# Minibinder variants against a Bacteroidota TonB C-terminal domain-containing protein

Target sequence: MKAYIPVVMVVGLSGCRSMFAADEYSGFRDEISRTISYPEFARKNYLEGIVNVDISTDKSGRVLVFESNATHPGLLEYVIDQIKRIVLIGTEFSEKQFRLILKFIMY

Starting binder sequence: QPNLDAVEIVVKQPPPPPELDDSLPGLQRRLAIQQQHLREAEEAAARNARSDPGFAELEAEIARRILRRIRRLRRQIRRARAA

The predicted pose of the binder on its target:
């Protein structure tokens, strides 16, 4: 009985996961978004770009970047510097591994 | 690692206000900056096309945004020359 509901809901939600914002990484999104803003050097030069960083966290939530790429090296340097300053408190941040994709865009 | 879950965050900023000098030289300088960024984005996408096609597509998306901004700047420059 209840086994059918979880299966149906997962299929129904797979196309809408980002809309509900109730995923495993919502806490990471909140903390990263609070910490990383549009840097002034990029803003004043109309610089847009993408930064990918592969992140691992240890038991205490300490962040390790083990792979990275970016459309512009200045954005990469900025993001790495900011990520190393993030303070993650809570068990939801420990022993995770994910790819962070930061899109710097002007609307 | 290609199988990692992806967490996407969009860092949005309104464009800076027009520079104090919306003169023809100011617009031409901004155009030159955007043309350089376009070349950089296109070159980066070409470099990554085989090794990281997903990232290369993101780089191409940035290039398309820059190109739209270049077209807008060219229209502004034409208006400034006509005034």
């Amino acid at each position: 009985m209840k086994a059918y509901i979880p299966v149906v809901m997962v299929v129904g939600l797979s196309g809408c996961r980002s809309m509900f914002a109730a995923d495993e990484y919502s806490g990471f999104r909140d903390e990263i978004s609070r910490t990383i803003s549009y840097p002034e050097f990029a803003r004043k030069n109309y610089l847009e770009g993408i930064v990918n960083v592969d992140i691992s966290t240890d038991k205490s939530g300490r962040v390790l970047v083990f792979e990275s790429n970016a459309t512009h090296p200045g954005l990469l340097e900025y993001v790495i510097d900011q990520i190393k300053r993030i303070v993650l408190i809570g068990t939801e941040f420990s022993e995770k591994q994910f790819r962070l994709i930061l899109k710097f865009i002007m609307y | 690692q290609p199988n990692l879950d992806a967490v996407e965050i969009v860092v949005k900023q309104p464009p800076p206000p027009p520079e104090l000098d919306d003169s023809l030289p100011g617009l031409q300088r901004r155009l030159a900056i955007q043309q350089q960024h376009l070349r950089e984005a296109e070159e980066a996408a070409a470099r990554n096309a085989r090794s990281d096609p997903g990232f290369a597509e993101l780089e191409a998306e940035i290039a398309r945004r820059i190109l739209r901004r270049i077209r807008r700047l060219r229209r502004q420059i034409r208006r400034a020359r006509a005034a």

The target was a TonB C-terminal domain-containing protein from Bacteroidota, possibly a single domain of it. A strand of the 83-residue binder paired with the target strand running from Arg99 to Ile105. The proline-rich loop that followed lay against target Tyr46, and two binder helices covered the region around target Leu47, Glu48, Ile50 and Thr71. All structures and binding outcomes here were computed, not measured.

## Trial 1: Val11Ser + Arg65Tyr

Val11Ser + Arg65Tyr was predicted to bind more weakly than the start, which remained the working design. Ser11 kept the strand pairing but lost valine's packing against target Ser37 and Tyr38. Tyr65 gave up arginine's salt bridge to target Glu48 and its hydrogen bond to the target Met106 backbone. Either loss could have contributed.

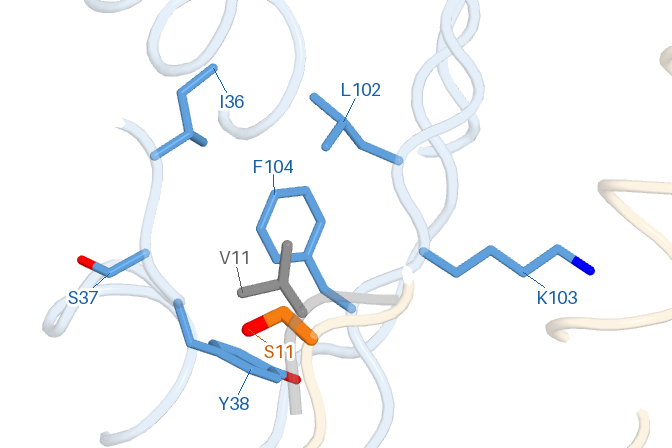
Val11Ser near target Ser37, Tyr38 and Phe104, with the old side chain gray, the new one orange and target residues blue. Dashes in these pictures mark polar contacts in a single prediction; some don't hold up in repeat predictions, and the text doesn't count them.

## Trial 2: Gln1Met + Ile9Leu + Leu58Ile

Gln1Met + Ile9Leu + Leu58Ile came out far behind in the prediction. At the binder's tip, Met1 lost contact with target Phe66, while Ile58 in the second helix still met target Ile50. In the strand, Leu9 no longer reached target Leu100. Leucine's different branching may have fitted this hydrophobic patch poorly, though its effect was not isolated.

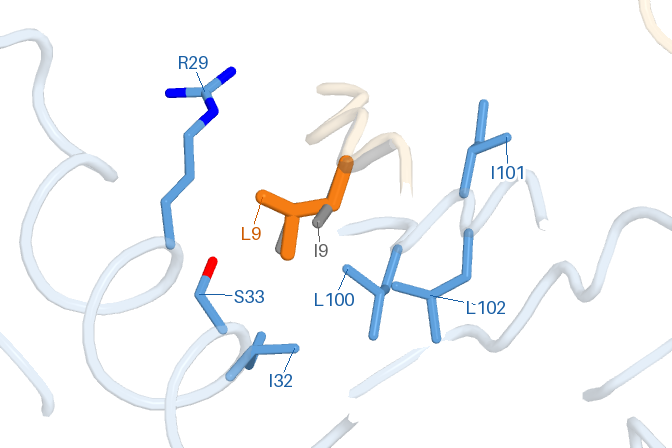
Ile9Leu among target Arg29, Ile32, Leu100 and Leu102.

## Trial 3: Ile62Lys

Ile62Lys was predicted to impair binding severely. From the second helix, isoleucine had covered target Glu48, Gly49 and Ile50, whereas lysine touched only Glu48 and formed no salt bridge. This spot appeared to need nonpolar packing, despite the neighboring acid.

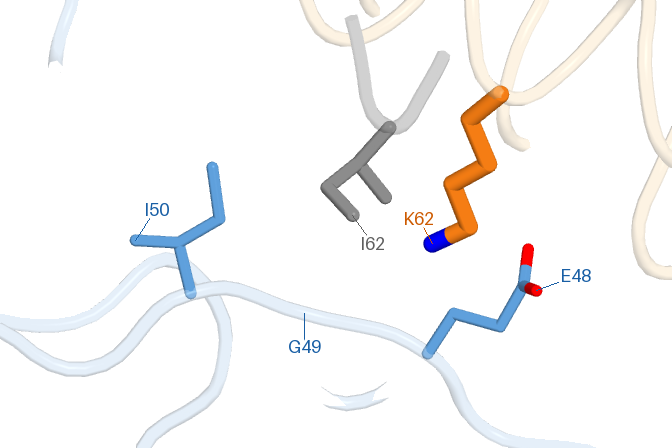
Ile62Lys beside target Glu48, Gly49 and Ile50.

## Trial 4: Leu4Pro + Ile62Phe

Leu4Pro + Ile62Phe left predicted binding about the same. In the N-terminal loop, Pro4 lost leucine's contacts with target Asp54, Gln97, Phe98 and Arg99. Phe62 kept isoleucine's partners and added target Ile105. A gain may have offset a loss, or both replacements may have mattered little.

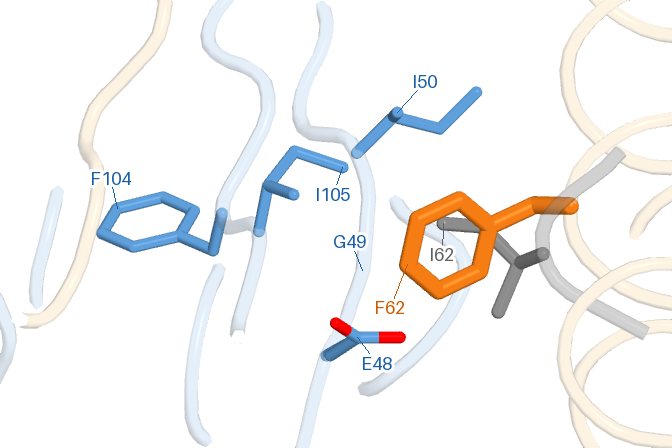
Ile62Phe with target Glu48, Gly49, Ile50 and Ile105.

## Trial 5: Ala6Tyr + Pro16Trp + Arg65Tyr

Ala6Tyr + Pro16Trp + Arg65Tyr came out roughly level in the prediction. Tyr6 in the strand lay against target Arg99 and Ile101, which alanine had only grazed. Trp16 in the loop kept target Tyr46 and Met106 but lost Arg43. Tyr65 again lacked the salt bridge, a loss that was either tolerable or balanced by the new packing.

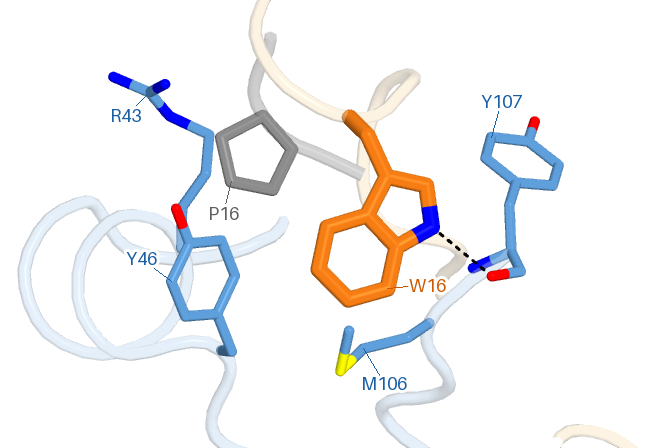
Pro16Trp near target Arg43, Tyr46 and Met106.

## Trial 6: Val10Gln

Val10Gln made no clear difference to predicted binding. This strand residue still met target Ile105 and gained a hydrogen bond to target Tyr107. However, binder Val11 lost its backbone hydrogen bond to target Ile105, which may have cancelled any benefit.

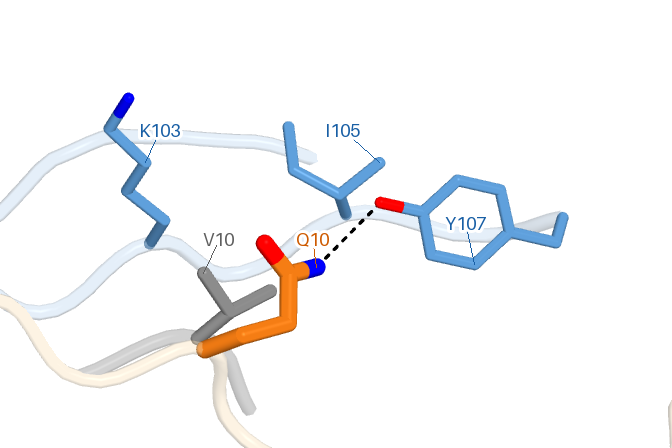
Val10Gln beside target Lys103, Ile105 and Tyr107.

## Trial 7: Gln13Ser + Ile62Trp + Arg65Lys

Gln13Ser + Ile62Trp + Arg65Lys was predicted to diminish binding. Just past the strand, Ser13 lost target Arg43 and the backbone bond to target Tyr107. Lys65 kept its positive charge yet hardly reached target Glu48. Trp62 added contact with target Thr71, apparently too little to compensate.

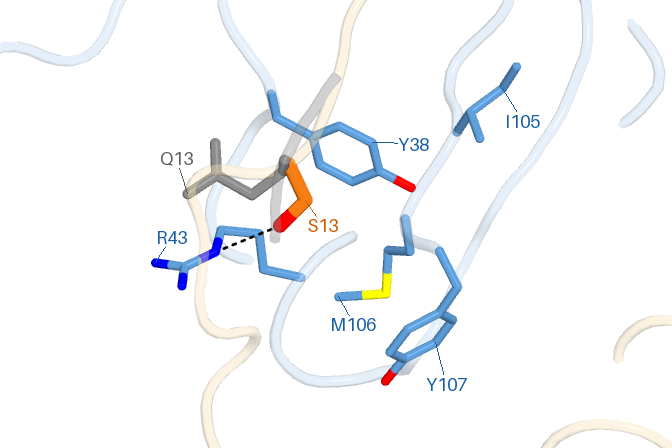
Gln13Ser among target Tyr38, Arg43, Met106 and Tyr107.

## Trial 8: Gln1Phe

With Gln1Phe, predicted binding was essentially unchanged. The binder's first residue traded target Phe66 for Glu67. Chain ends are often mobile, which may explain the indifference.

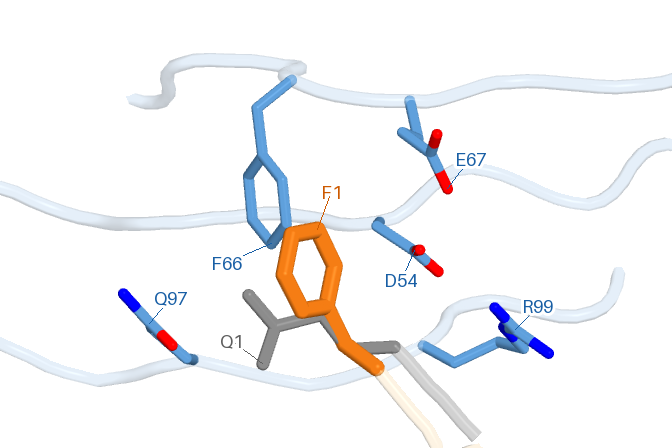
Gln1Phe near target Phe66 and Glu67.

## Trial 9: Leu4Met + Pro17Val + His37Glu

Leu4Met + Pro17Val + His37Glu was predicted to bind much more weakly. Met4 exchanged target Arg99 for Phe66, Val17 lost a glancing contact with target Tyr46, and Glu37 in the first helix kept target Leu47 but lost Asn45. These modest shifts did not explain so large a drop. A looser loop or the new negative charge might have contributed.

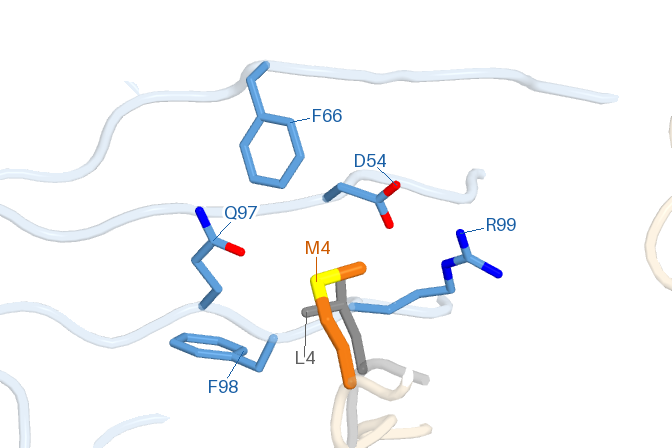
Leu4Met with target Asp54, Phe66, Gln97, Phe98 and Arg99.

## Trial 10: Lys12Tyr + Pro16Asn + Phe55Tyr

The prediction put Lys12Tyr + Pro16Asn + Phe55Tyr far behind. Tyr12, at the strand's end, lost target Tyr107, and Asn16 found no stable partner. In the second helix, Tyr55 hydrogen-bonded to the backbone of target Ile50 and Ala70 but stopped packing against Ala70 and Thr71. Burying a hydroxyl can cost more than its bonds repay, though no replacement could be singled out.

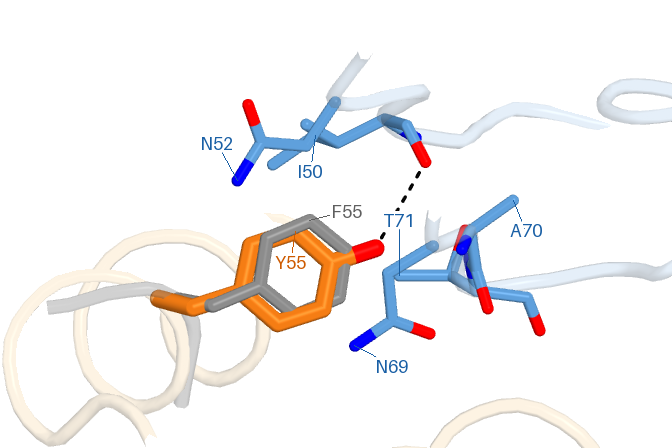
Phe55Tyr among target Ile50, Asn52, Asn69, Ala70 and Thr71.

## Trial 11: Arg30Lys + Arg65Val

Arg30Lys + Arg65Val was predicted to diminish binding sharply. Position 30 in the first helix only brushed target Tyr46 with either side chain. Val65 lost the salt bridge to target Glu48 and the contacts with target Ile105 and Met106, making it the likelier cause. Tyrosine at this position had at least retained Ile105.

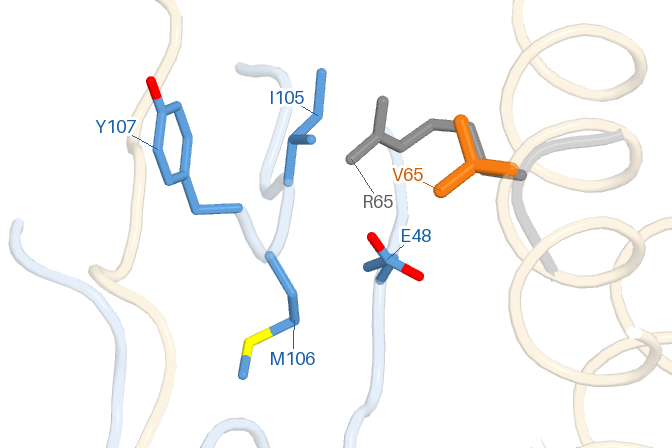
Arg65Val near target Glu48, Ile105 and Met106.

## Trial 12: Glu40Asn

Predicted binding held steady with Glu40Asn. This first-helix position skimmed target His72 before and after, so it probably lay too near the rim for the change to matter.

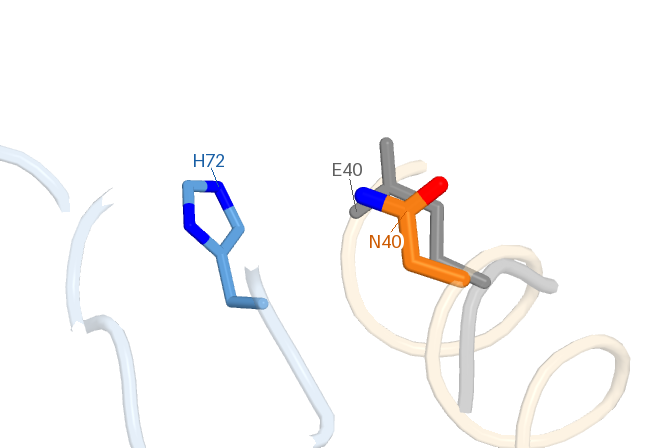
Glu40Asn beside target His72.

## Trial 13: Leu4Val + Asp5Ala + Phe55Ala

Leu4Val + Asp5Ala + Phe55Ala was predicted to impair binding greatly. Val4 retained only target Phe98, and Ala5 still touched target Tyr25 but lost the hydrogen bond to it. Ala55 all but vacated the patch around target Ile50 and Thr71. Lost hydrophobic bulk at positions 4 and 55 was a plausible cause.

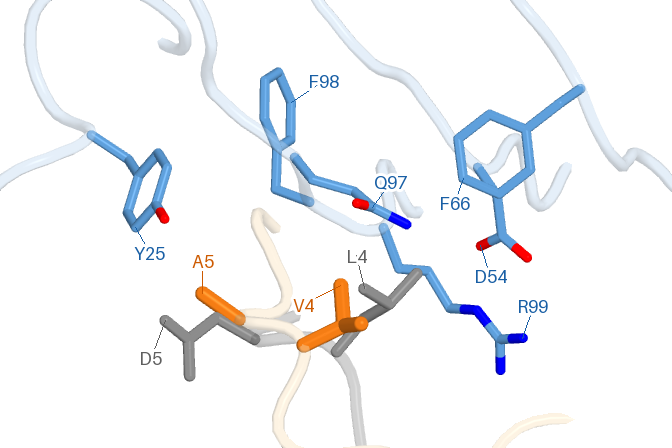
Asp5Ala and Leu4Val with target Tyr25, Asp54, Phe98 and Arg99.

## Trial 14: Asp5Pro + Leu20Gln

Asp5Pro + Leu20Gln was predicted to bind more tightly and replaced the start as the working design. Pro5 kept the packing against target Tyr25 and the backbone bond to target Arg99, while removing a negative charge near target Glu24. In the loop, Gln20 hydrogen-bonded to target Tyr46, where leucine had made no lasting contact. Reduced repulsion, a stiffer entry to the strand or the new bond could each have helped.

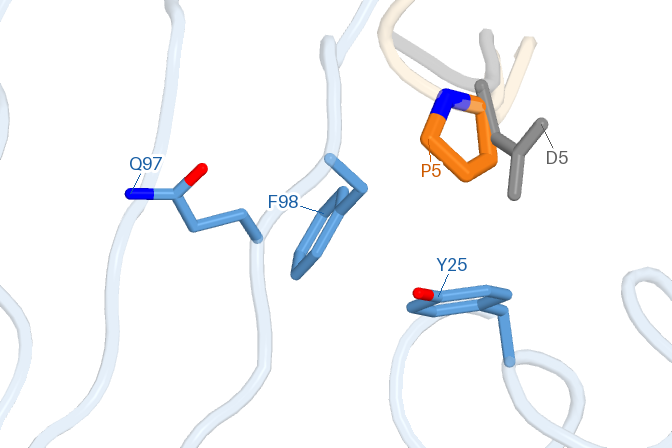
Asp5Pro near target Tyr25, Gln97 and Phe98.

## Trial 15: Glu59Ala

Glu59Ala was predicted to improve binding further and was carried forward. Glutamate in the second helix had rested against target Thr71, whereas alanine scarcely touched target Ile50 and Thr71. Contacts alone did not explain the gain. It may have come from no longer partly burying a charge.

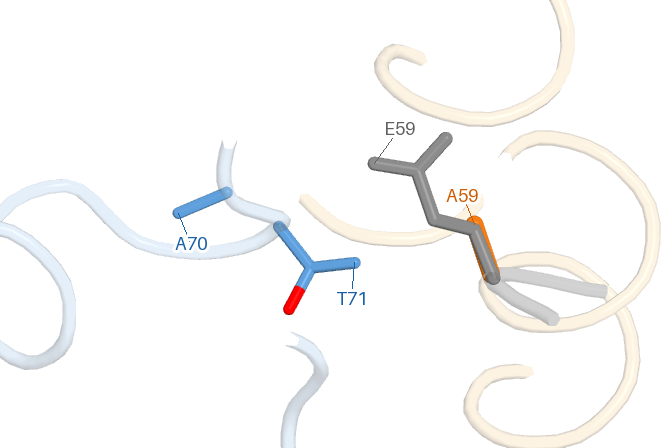
Glu59Ala beside target Ala70 and Thr71.

## Trial 16: Gln13Asn + Pro16Asn + Ala41Val

Gln13Asn + Pro16Asn + Ala41Val came out ahead of the working design in the prediction and was kept. Asn13 lost target Arg43 but hydrogen-bonded to the target Tyr107 backbone. Asn16 traded packing against target Tyr46 for a bond from its own backbone to target Arg43. Val41 in the first helix settled against target Thr71, which alanine had hardly reached. Credit could not be divided, and Pro16Asn had also belonged to a variant predicted to bind far more weakly.

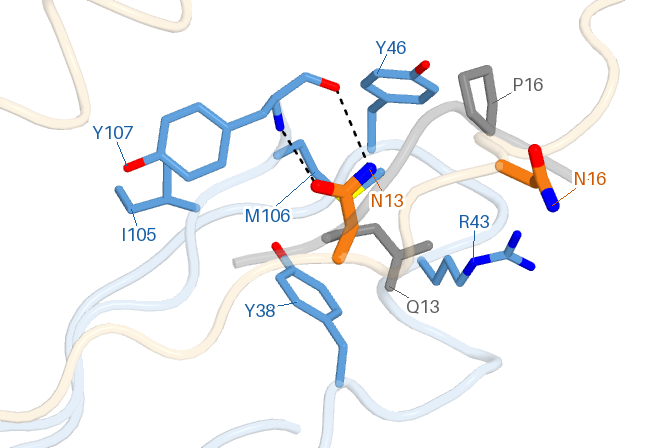
Gln13Asn and Pro16Asn with target Tyr38, Arg43, Tyr46 and Tyr107.

## The final design

The best design in the series carried Asp5Pro + Gln13Asn + Pro16Asn + Leu20Gln + Ala41Val + Glu59Ala. It came out far ahead of the start in the prediction, with a confidently modelled interface.

Final binder sequence: QPNLPAVEIVVKNPPNPPEQDDSLPGLQRRLAIQQQHLREVEEAAARNARSDPGFAELAAEIARRILRRIRRLRRQIRRARAA

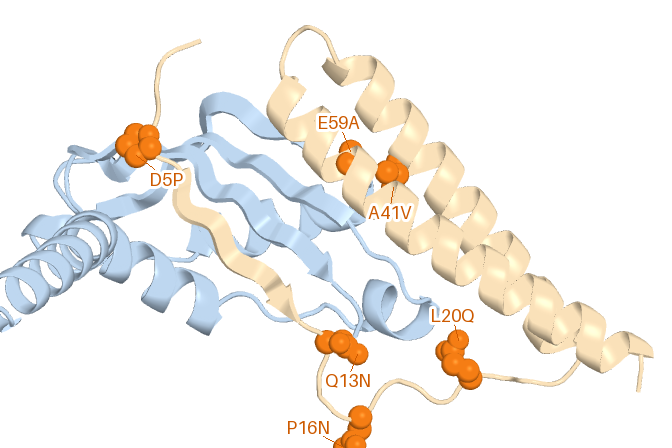
The final complex, with the target pale blue, the binder pale orange and side chains that differ from the start as orange spheres.

## What the predictions favored

The predictions favored a binder strand paired with target Arg99 to Ile105 and carrying the β-branched hydrophobic residues Val7, Ile9 and Val11, with Leu4 packed just ahead of it. On the second helix, they favored Phe55 and a nonpolar residue at position 62 over target Ile50, with Arg65 spanning target Glu48 and Ile105.

Around this core, they favored alanine over glutamate at binder position 59. In combinations, they also favored proline at 5, valine at 41 and neutral amide residues at 13, 16 and 20. The replacements tried at 10 and 40, and phenylalanine at 1, made little difference.

The clearest thing to avoid was lysine at position 62. Variants that shrank position 11, 55 or 65, altered the branching at 9 or added a hydroxyl at 55 were also predicted to bind more weakly, although each carried other replacements too.